# Tuning a nanobody against a Congregibacter DUF4174 protein

The target is a DUF4174 domain-containing protein from an unclassified Congregibacter.

Target sequence: MKKFLFALLSICVAATVSAQNSDLLTDLHELRWEYRILVVNEPEAPQELIVRLQDNAEALNERRLAWFMISGNELRSNYVGPVANELRNNILLRLDPAVNDVILMGLDGGVKARGDEIDLEALYGTIDAMPMRRSELRK

Starting nanobody, numbered sequentially along the chain: QVQLQESGGGLVQAGGSLRLSCAASGSTISTDEVGWYRQAPGKQRELVAVILGTRTNYADSVKGRFTISRDNAKNTVYLQMDSLRPEDTAVYYCNAIAYSPDGGSYWGQGTQVTVSS

This is the structural model for those sequences.
């Protein structure tokens, strides 16, 4: 519990410093060039998934990955900025995801991979092969 | 680089129809994801329709009444709005997103739609 809160607070500080105003996030394309995005729709075990994602926060943050999980009427995320009420519906409209869909979007906002399970090692491999990720690693 | 210009808005009676156009200049938007948003006074902007390639999707509030389409020869995306209601009154914006490292996100300036009862 305390470990996860401490990690989330660190992410919050970084994100808050970059913000100029309290603009609400209304669509994921607004995160282009700041974050890679993982969308998870209606996973079987949402609480277990959140714990796995939180346990991997350092590796995900190093790859600039913002995750968004839809479960019922709820949207959960490691994104720390303010979020509009419409965001969940806008995600569903743009991606039209099936139950258990796992969707990876690159920095350009384009869908790079789609599947029905989260395999974090495979996710890291996919991100690390992207041209913009390879450019980041050479800096 | 890309400039978007909306047109086709106006005043219309409830039950009427309008066709909005989003014309692009500077570069083609034929492979872009194009969305129509609307913003009513005092409300947040909402996405109502999107097109990418041949895929389209709609907000529940407009399904069956609105149709998004694309004419690549004219570099233009349309929103056909039928069975208009007073609650459709808003400024309508188009947005084009180019999914490439050099691509961008581009907005038009909006066109007003007013539906009177």

All structures and binding outcomes here are predictions, with no experimental affinity measurements behind them.

## 1. G103F

The starting nanobody is our first baseline, and it has no reliably predicted placement on the target, so G103 in its CDR3 has no known partner. For the G103F variant, predicted binding is worse.

The placement stays uncertain. Phenylalanine adds bulk and restricts a flexible backbone, but there are no dependable contacts to explain the result.

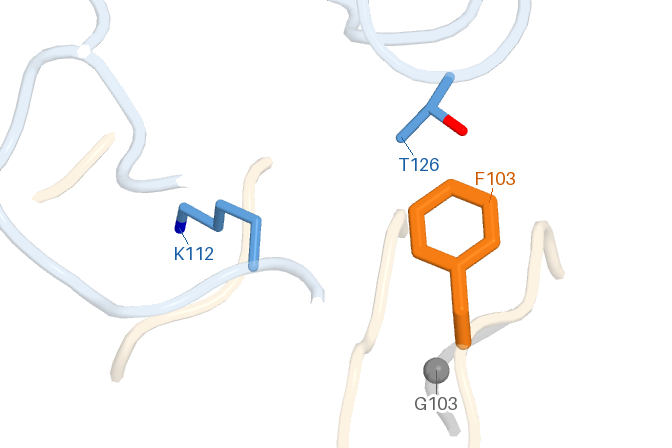
G103F near target K112 and T126, with the old binder overlaid on the new pose; close-ups show old side chains in gray, new ones in orange and target residues in blue. These views use one predicted model apiece and draw its polar contacts as dashes; the text follows the consensus of the predictions, so the two can differ.

## 2. A59L and P101G

This variant changes the binder's A59 in CDR2 and P101 in CDR3, neither of which has an established contact. With A59L and P101G, predicted binding goes up sharply.

The nanobody now settles into a defined position. L59 rests against L93 on a target helix, while G101 has no consistent partner. Two leucines make a natural hydrophobic pair, and trading proline for glycine may let CDR3 relax, though we cannot separate those effects. Both substitutions enter the baseline.

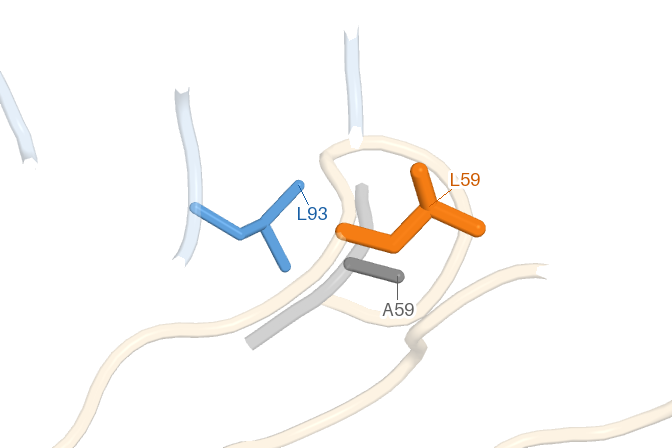
A59L beside target L93.

## 3. I97R

The binder's I97, in CDR3, lies against target H29. Swapping in arginine is predicted to leave a much weaker binder.

The variant loses its defined placement. In this background, a long, charged side chain may be a poor replacement for a compact hydrophobic one, particularly with target R32 and R94 nearby. The baseline keeps I97.

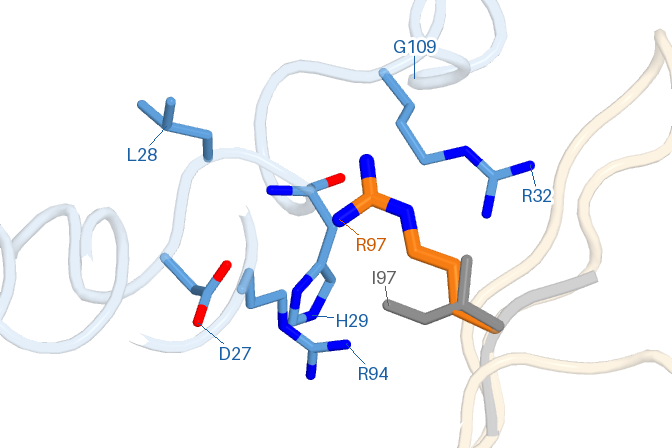
I97R overlaid on the earlier pose, with target D27, H29, R32 and R94.

## 4. G104E and S105D

In CDR3, G104 makes a backbone hydrogen bond to target R32, and S105 grazes target H29 and R32. G104E and S105D together are expected to lower affinity substantially.

No reliable binding geometry remains. Acidic side chains look sensible beside an arginine, but losing the glycine may disturb the loop shape behind that hydrogen bond. Either substitution could be responsible, and neither is kept.

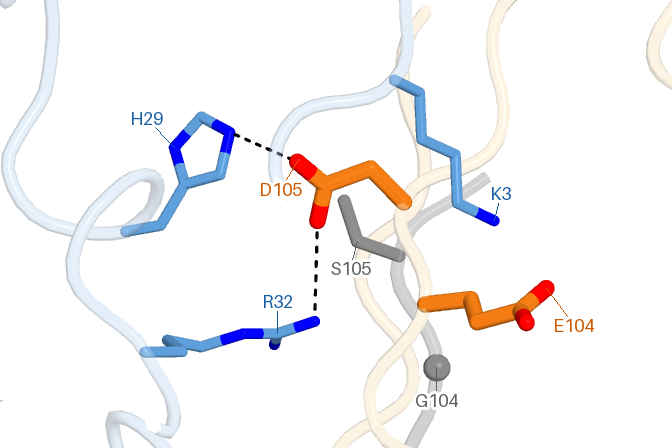
G104E and S105D, with target K3, H29 and R32.

## 5. I97R and G104E

These two substitutions return as a pair, replacing the isoleucine against target H29 and the glycine bonded to target R32. For this variant, the modelled interface binds far worse.

Its placement is again unresolved. I97R does that by itself on this baseline, so we learn only that G104E fails to rescue it.

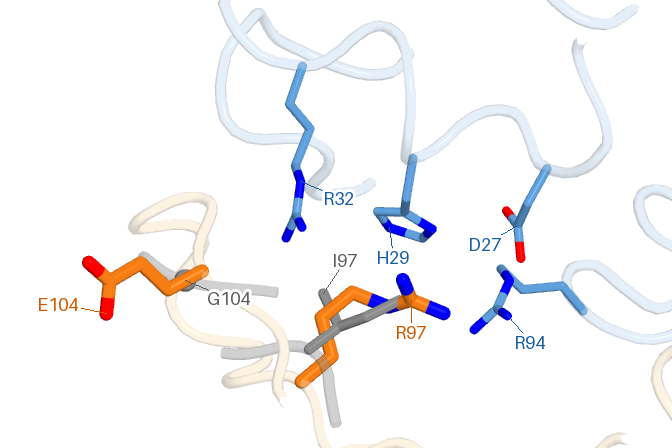
I97R and G104E, with target D27, H29, R32 and R94.

## 6. Y99W, D102S and S105G

All three positions are in CDR3. Y99 lies over the target's G109 and G110, D102 has no persistent contact, and S105 brushes target H29 and R32. With Y99W, D102S and S105G, predicted binding drops steeply.

The nanobody no longer docks convincingly. Tryptophan may be too large for the tyrosine's spot on the target loop, or the extra glycine may loosen CDR3 too much. The baseline is unchanged.

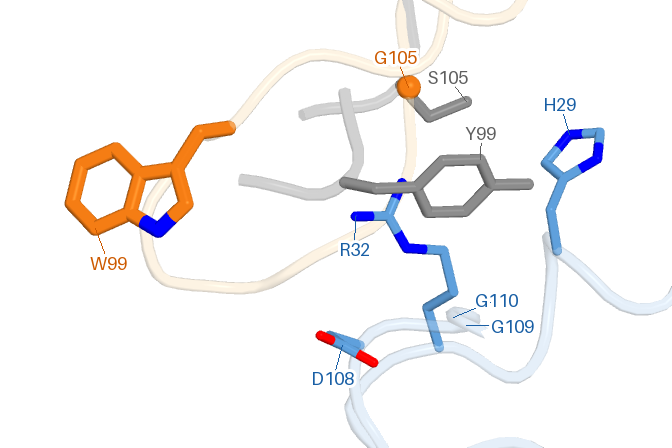
Y99W and S105G overlaid on the earlier pose, with target H29, R32 and D108 to G110.

## 7. D32Y, I97R and S105D

The binder's D32, in CDR1, has no regular partner. Its I97 sits against target H29, and S105 lightly touches target H29 and R32. Swapping in D32Y, I97R and S105D gives a stronger predicted binder.

R97 forms a salt bridge with target D27 and lies along target H29 and R94, despite sharing the latter's charge. D105 also meets H29, while Y32 finds no lasting contact.

The rest of the interface shifts. Framework Q44 hydrogen-bonds to target T26, and the backbone of R45 to target N90. L59 trades its close fit with target L93 for N89, Y99 leaves target G109, and A98 loses a backbone hydrogen bond to target R32.

I97R alone was predicted to hurt, so context matters. Perhaps D105 offsets the added positive charge, or Y32 changes how the loops sit. All three substitutions join the baseline.

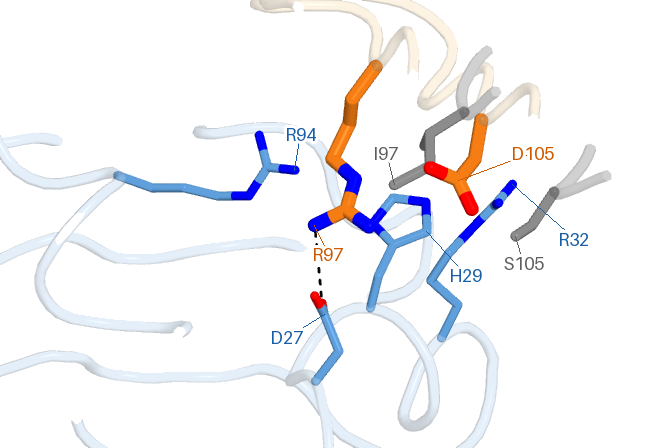
I97R and S105D, with target D27, H29, R32 and R94.

## 8. N57M, Y58V and D105N

In CDR2, N57 rests on target L93 and hydrogen-bonds to the backbone of target L93 and L95, while Y58 just reaches L93. D105 in CDR3 contacts target H29. N57M, Y58V and D105N are expected to reduce affinity greatly.

The complex becomes uncertain. Methionine cannot reproduce the asparagine's hydrogen bonds, and D105N removes a charge that may balance the binder's R97. Both are plausible costs, and Y58V could contribute too. None is retained.

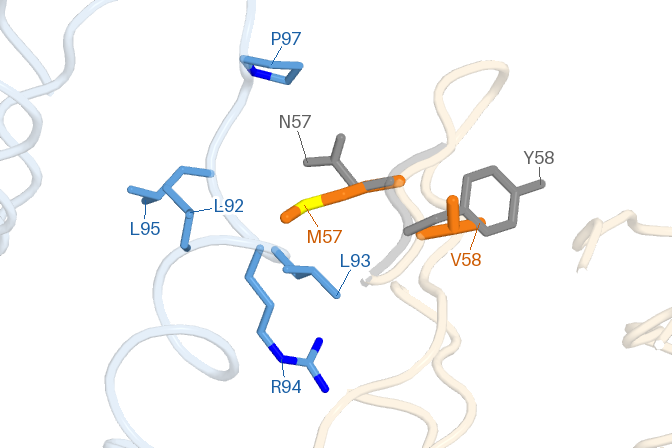
N57M and Y58V overlaid on the earlier pose, with target L92 to L95 and P97.

## 9. T56I

The binder's T56 neighbors N57 in CDR2 but makes no sustained contact with the target. For the T56I variant, predicted binding is about the same.

Isoleucine finds no partner either. It is branched like threonine, so it probably suits the backbone while adding nothing to the interface. The baseline keeps T56.

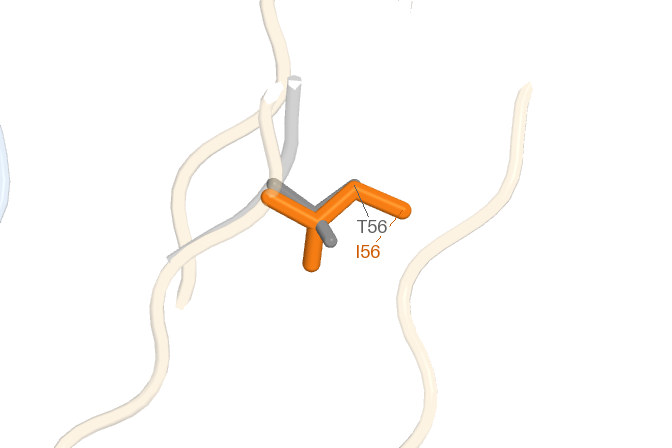
T56I, with no target residue close enough to draw.

## 10. N57P, R97E and G101Q

The binder's N57 holds the target backbone at L93 and L95, and its R97 pairs with target D27. G101 now skims target D108, G110 and K112. With N57P, R97E and G101Q, predicted binding falls a long way.

No dependable arrangement emerges. Proline lacks the asparagine's hydrogen-bonding amide, and glutamate would put a negative charge opposite D27. Two anchors probably suffer at once, which hides any effect of G101Q. The variant is dropped.

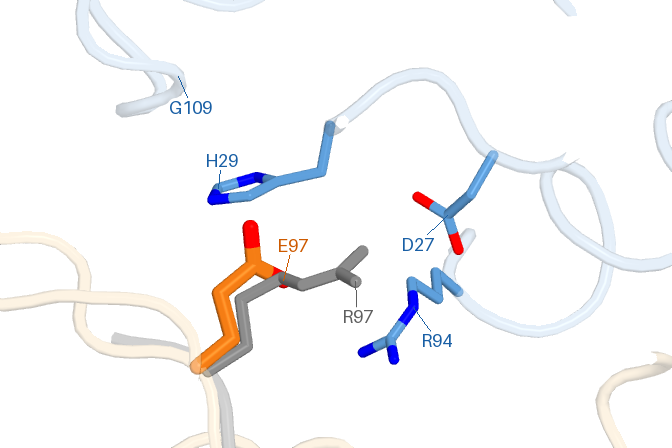
R97E overlaid on the earlier pose, with target D27, H29, R94 and G109.

## 11. N57E and D102R

Here the binder's backbone-binding N57 changes along with D102, which sits at the fringe of target R32 and D108. Swapping in N57E and D102R is predicted to weaken the binder severely.

The nanobody cannot be placed with confidence. Glutamate is polar, but its side chain cannot donate hydrogen bonds to backbone carbonyls as asparagine can. Reversing the charge at 102 might attract D108 or repel R32. Neither change is kept.

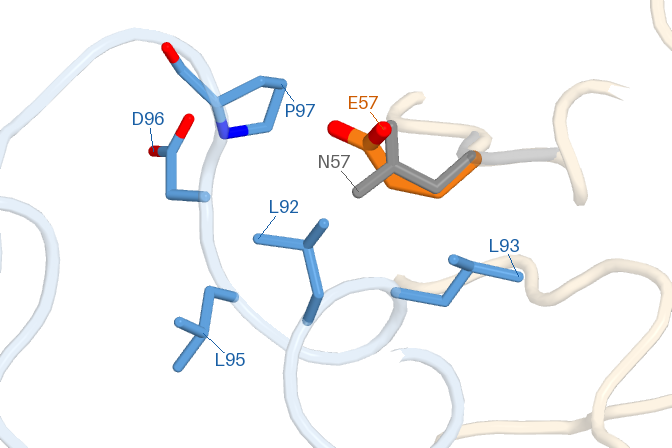
N57E overlaid on the earlier pose, with target L92, L93 and L95 to P97.

## 12. N95F, R97Y and G103D

In CDR3, N95 hydrogen-bonds to target R94, R97 bridges to target D27, and the backbone of G103 bonds to target R32. N95F, R97Y and G103D are expected to lower affinity by a wide margin.

The binding mode is no longer clear. Aromatic rings can stack against arginine, but these two would give up a hydrogen bond and a salt bridge. G103D may also constrain the loop. The baseline stands.

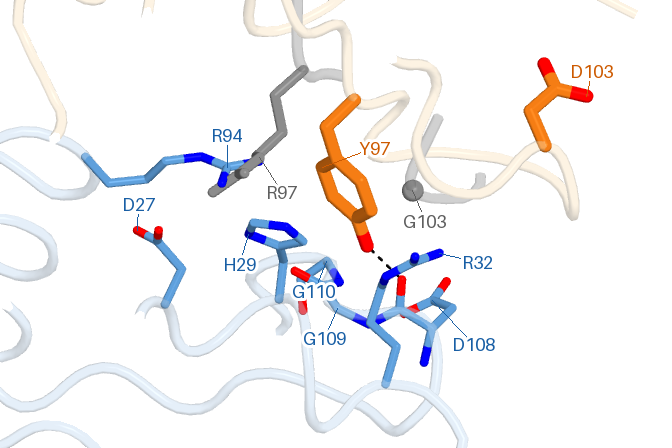
R97Y and G103D, with target D27, H29, R32, R94 and D108 to G110.

## 13. G53E

The binder's G53 lies in CDR2 and has no stable contact with the target. For the G53E variant, the interface is predicted to bind better.

E53 has no steady partner either, but its neighbors gain some. L52 settles against target R94, and R55 forms a salt bridge with target D96. Farther away, Q44 exchanges its hydrogen bond to target T26 for a backbone hydrogen bond with target E86.

The benefit appears indirect: replacing a flexible glycine may favor a CDR2 shape that presents L52 and R55 well. G53E joins the baseline.

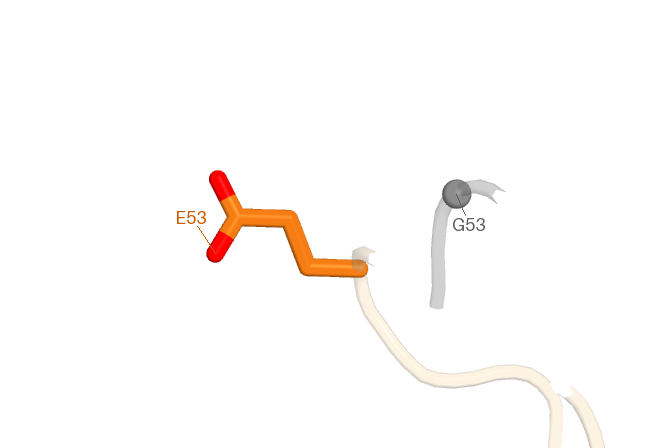
G53E, with no target residue close enough to draw.

## 14. L59P, R97Y and S100A

The binder's L59 now touches both N89 and L93 on the target helix. In CDR3, R97 still pairs with target D27, and S100 grazes target G110. With L59P, R97Y and S100A, predicted binding goes down heavily.

The docking becomes unreliable. Proline shortens the hydrophobic reach at 59 and may distort the backbone, while tyrosine cannot supply the salt bridge. S100A looks milder, but its effect is unknown. None carries forward.

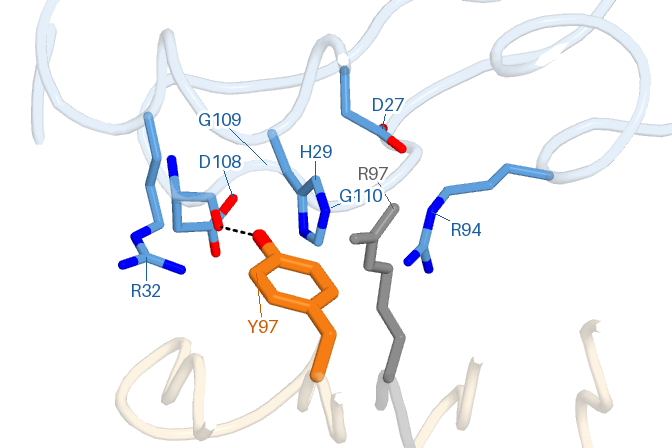
R97Y, with target D27, H29, R32, R94 and D108 to G110.

## 15. T56I and G104E

In the current baseline, neither T56 in CDR2 nor G104 in CDR3 keeps hold of the target. Swapping in T56I and G104E leaves a roughly equal predicted binder.

I56 stays out of contact, while E104 forms a salt bridge with target R32. An exposed charge pair may gain little over contact with water. Unlike the earlier G104E variants, this one is tolerated, perhaps because the glycine no longer supplies a backbone bond. The baseline stays as it is.

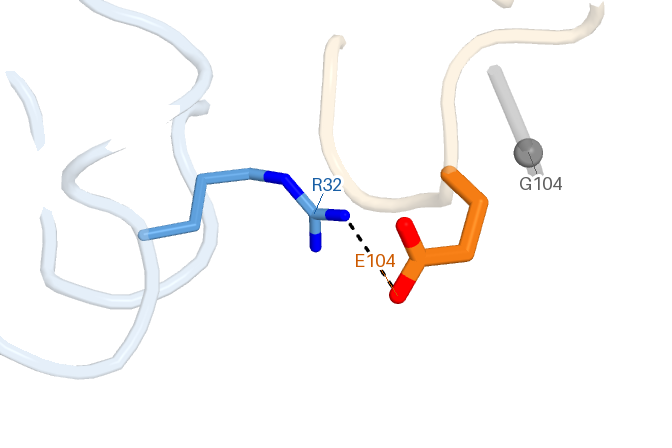
G104E beside target R32, with the old binder overlaid on the new pose.

## 16. N57A

This variant changes only the binder's N57, which touches target L93 and bonds to the backbone of target L93 and L95. N57A is expected to lower affinity dramatically.

Alanine loses both hydrogen bonds and scarcely reaches L93. The binder's R55 picks up bonds to the backbone of target L93 and R94, but Q44 and R45 lose their holds on target E86 and N90. Framework E46 also ends up near the like-charged E86.

This is the cleanest evidence that the asparagine matters, apparently by holding the wider interface in register. N57 stays.

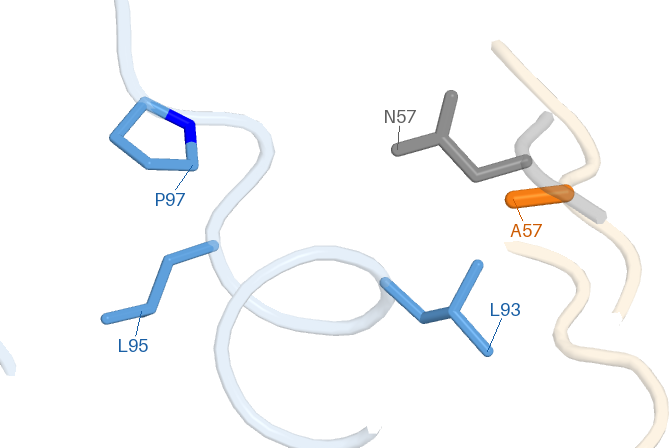
N57A, with target L93, L95 and P97.

## 17. G104E

Now G104E appears alone, replacing a CDR3 glycine that has no consistent target contact. For this variant, predicted binding is essentially unchanged.

E104 only brushes target R32, so the salt bridge seen alongside T56I looks fragile. The backbones of binder G101 and G103 gain hydrogen bonds to target H29 and R32, and D102 meets target D108. Meanwhile, L52 leaves target R94 and N57 loses its bond to target L95. The CDR3 gains and CDR2 losses may cancel, and the baseline keeps G104.

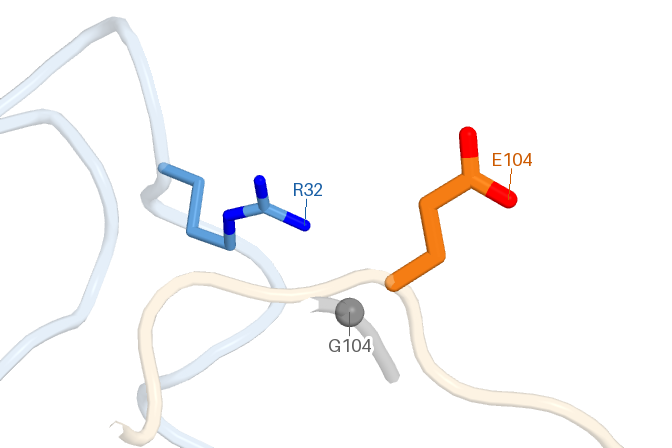
G104E beside target R32.

## 18. R55F and R97G

The binder's R55, in CDR2, lies against target D96 and P97 and forms a salt bridge with D96. Its R97, in CDR3, bridges to target D27 and contacts target H29 and R94. With R55F and R97G, predicted binding goes far down.

No trustworthy placement survives. Phenylalanine could plausibly sit against a proline, but it cannot pair with aspartate, and glycine removes the side chain at 97 altogether. Losing both salt bridges is a likely cause, and the variant is not kept.

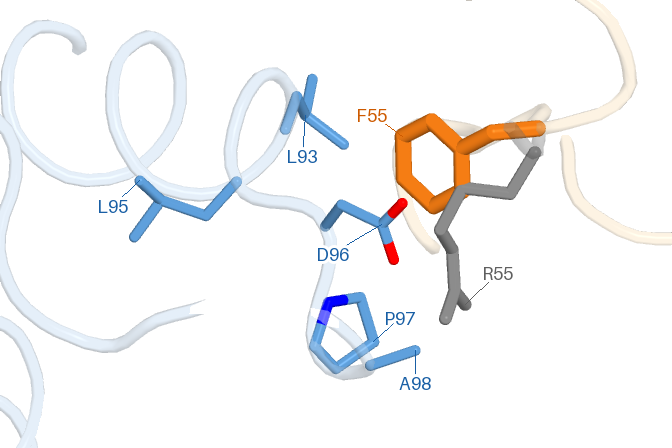
R55F, with target L93 and L95 to A98.

## What this target wants

The best design overall comes from variant 13 and carries D32Y, G53E, A59L, I97R, P101G and S105D. It is predicted to bind far better than the starting nanobody, with a confidently modelled interface.

Final sequence: QVQLQESGGGLVQAGGSLRLSCAASGSTISTYEVGWYRQAPGKQRELVAVILETRTNYLDSVKGRFTISRDNAKNTVYLQMDSLRPEDTAVYYCNARAYSGDGGDYWGQGTQVTVSS

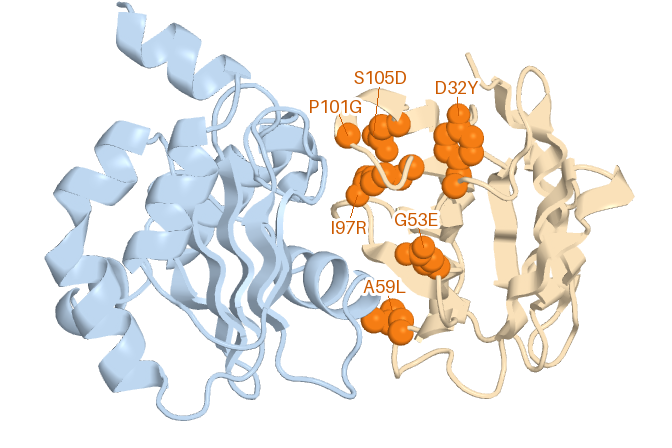
The final complex, with the target in pale blue, the binder in pale orange and side chains that differ from the start as orange spheres.

The predictions favor a binder that grips the target helix around L93 and R94 and the loop just after it. The best-supported requirement is asparagine at binder position 57, bonding to the backbone of target L93 and L95. Around it, hydrophobic L47, V50 and L59 cover target L93, and L52 meets target R94.

Target R94 also draws polar partners: a salt bridge from binder E33 and hydrogen bonds from Y37 and N95. Framework residues 44 to 47 extend the interface across target E86 and N90. These contacts are modelled, but none was tested by a single substitution.

On either side, the predictions favor arginine facing aspartate, with binder R55 at target D96 and binder R97 at target D27. R97 is favored only in context, having arrived with Y32 and with D105, which contacts target H29. Glutamate at binder position 53 helps predicted binding without a steady contact of its own.

Above all, avoid replacing N57. Be wary of removing the binder's R55 or R97, or putting proline at 59, although that evidence comes from combined substitutions. Expect little predicted gain from isoleucine at 56 or from glutamate at 104, even when it reaches target R32.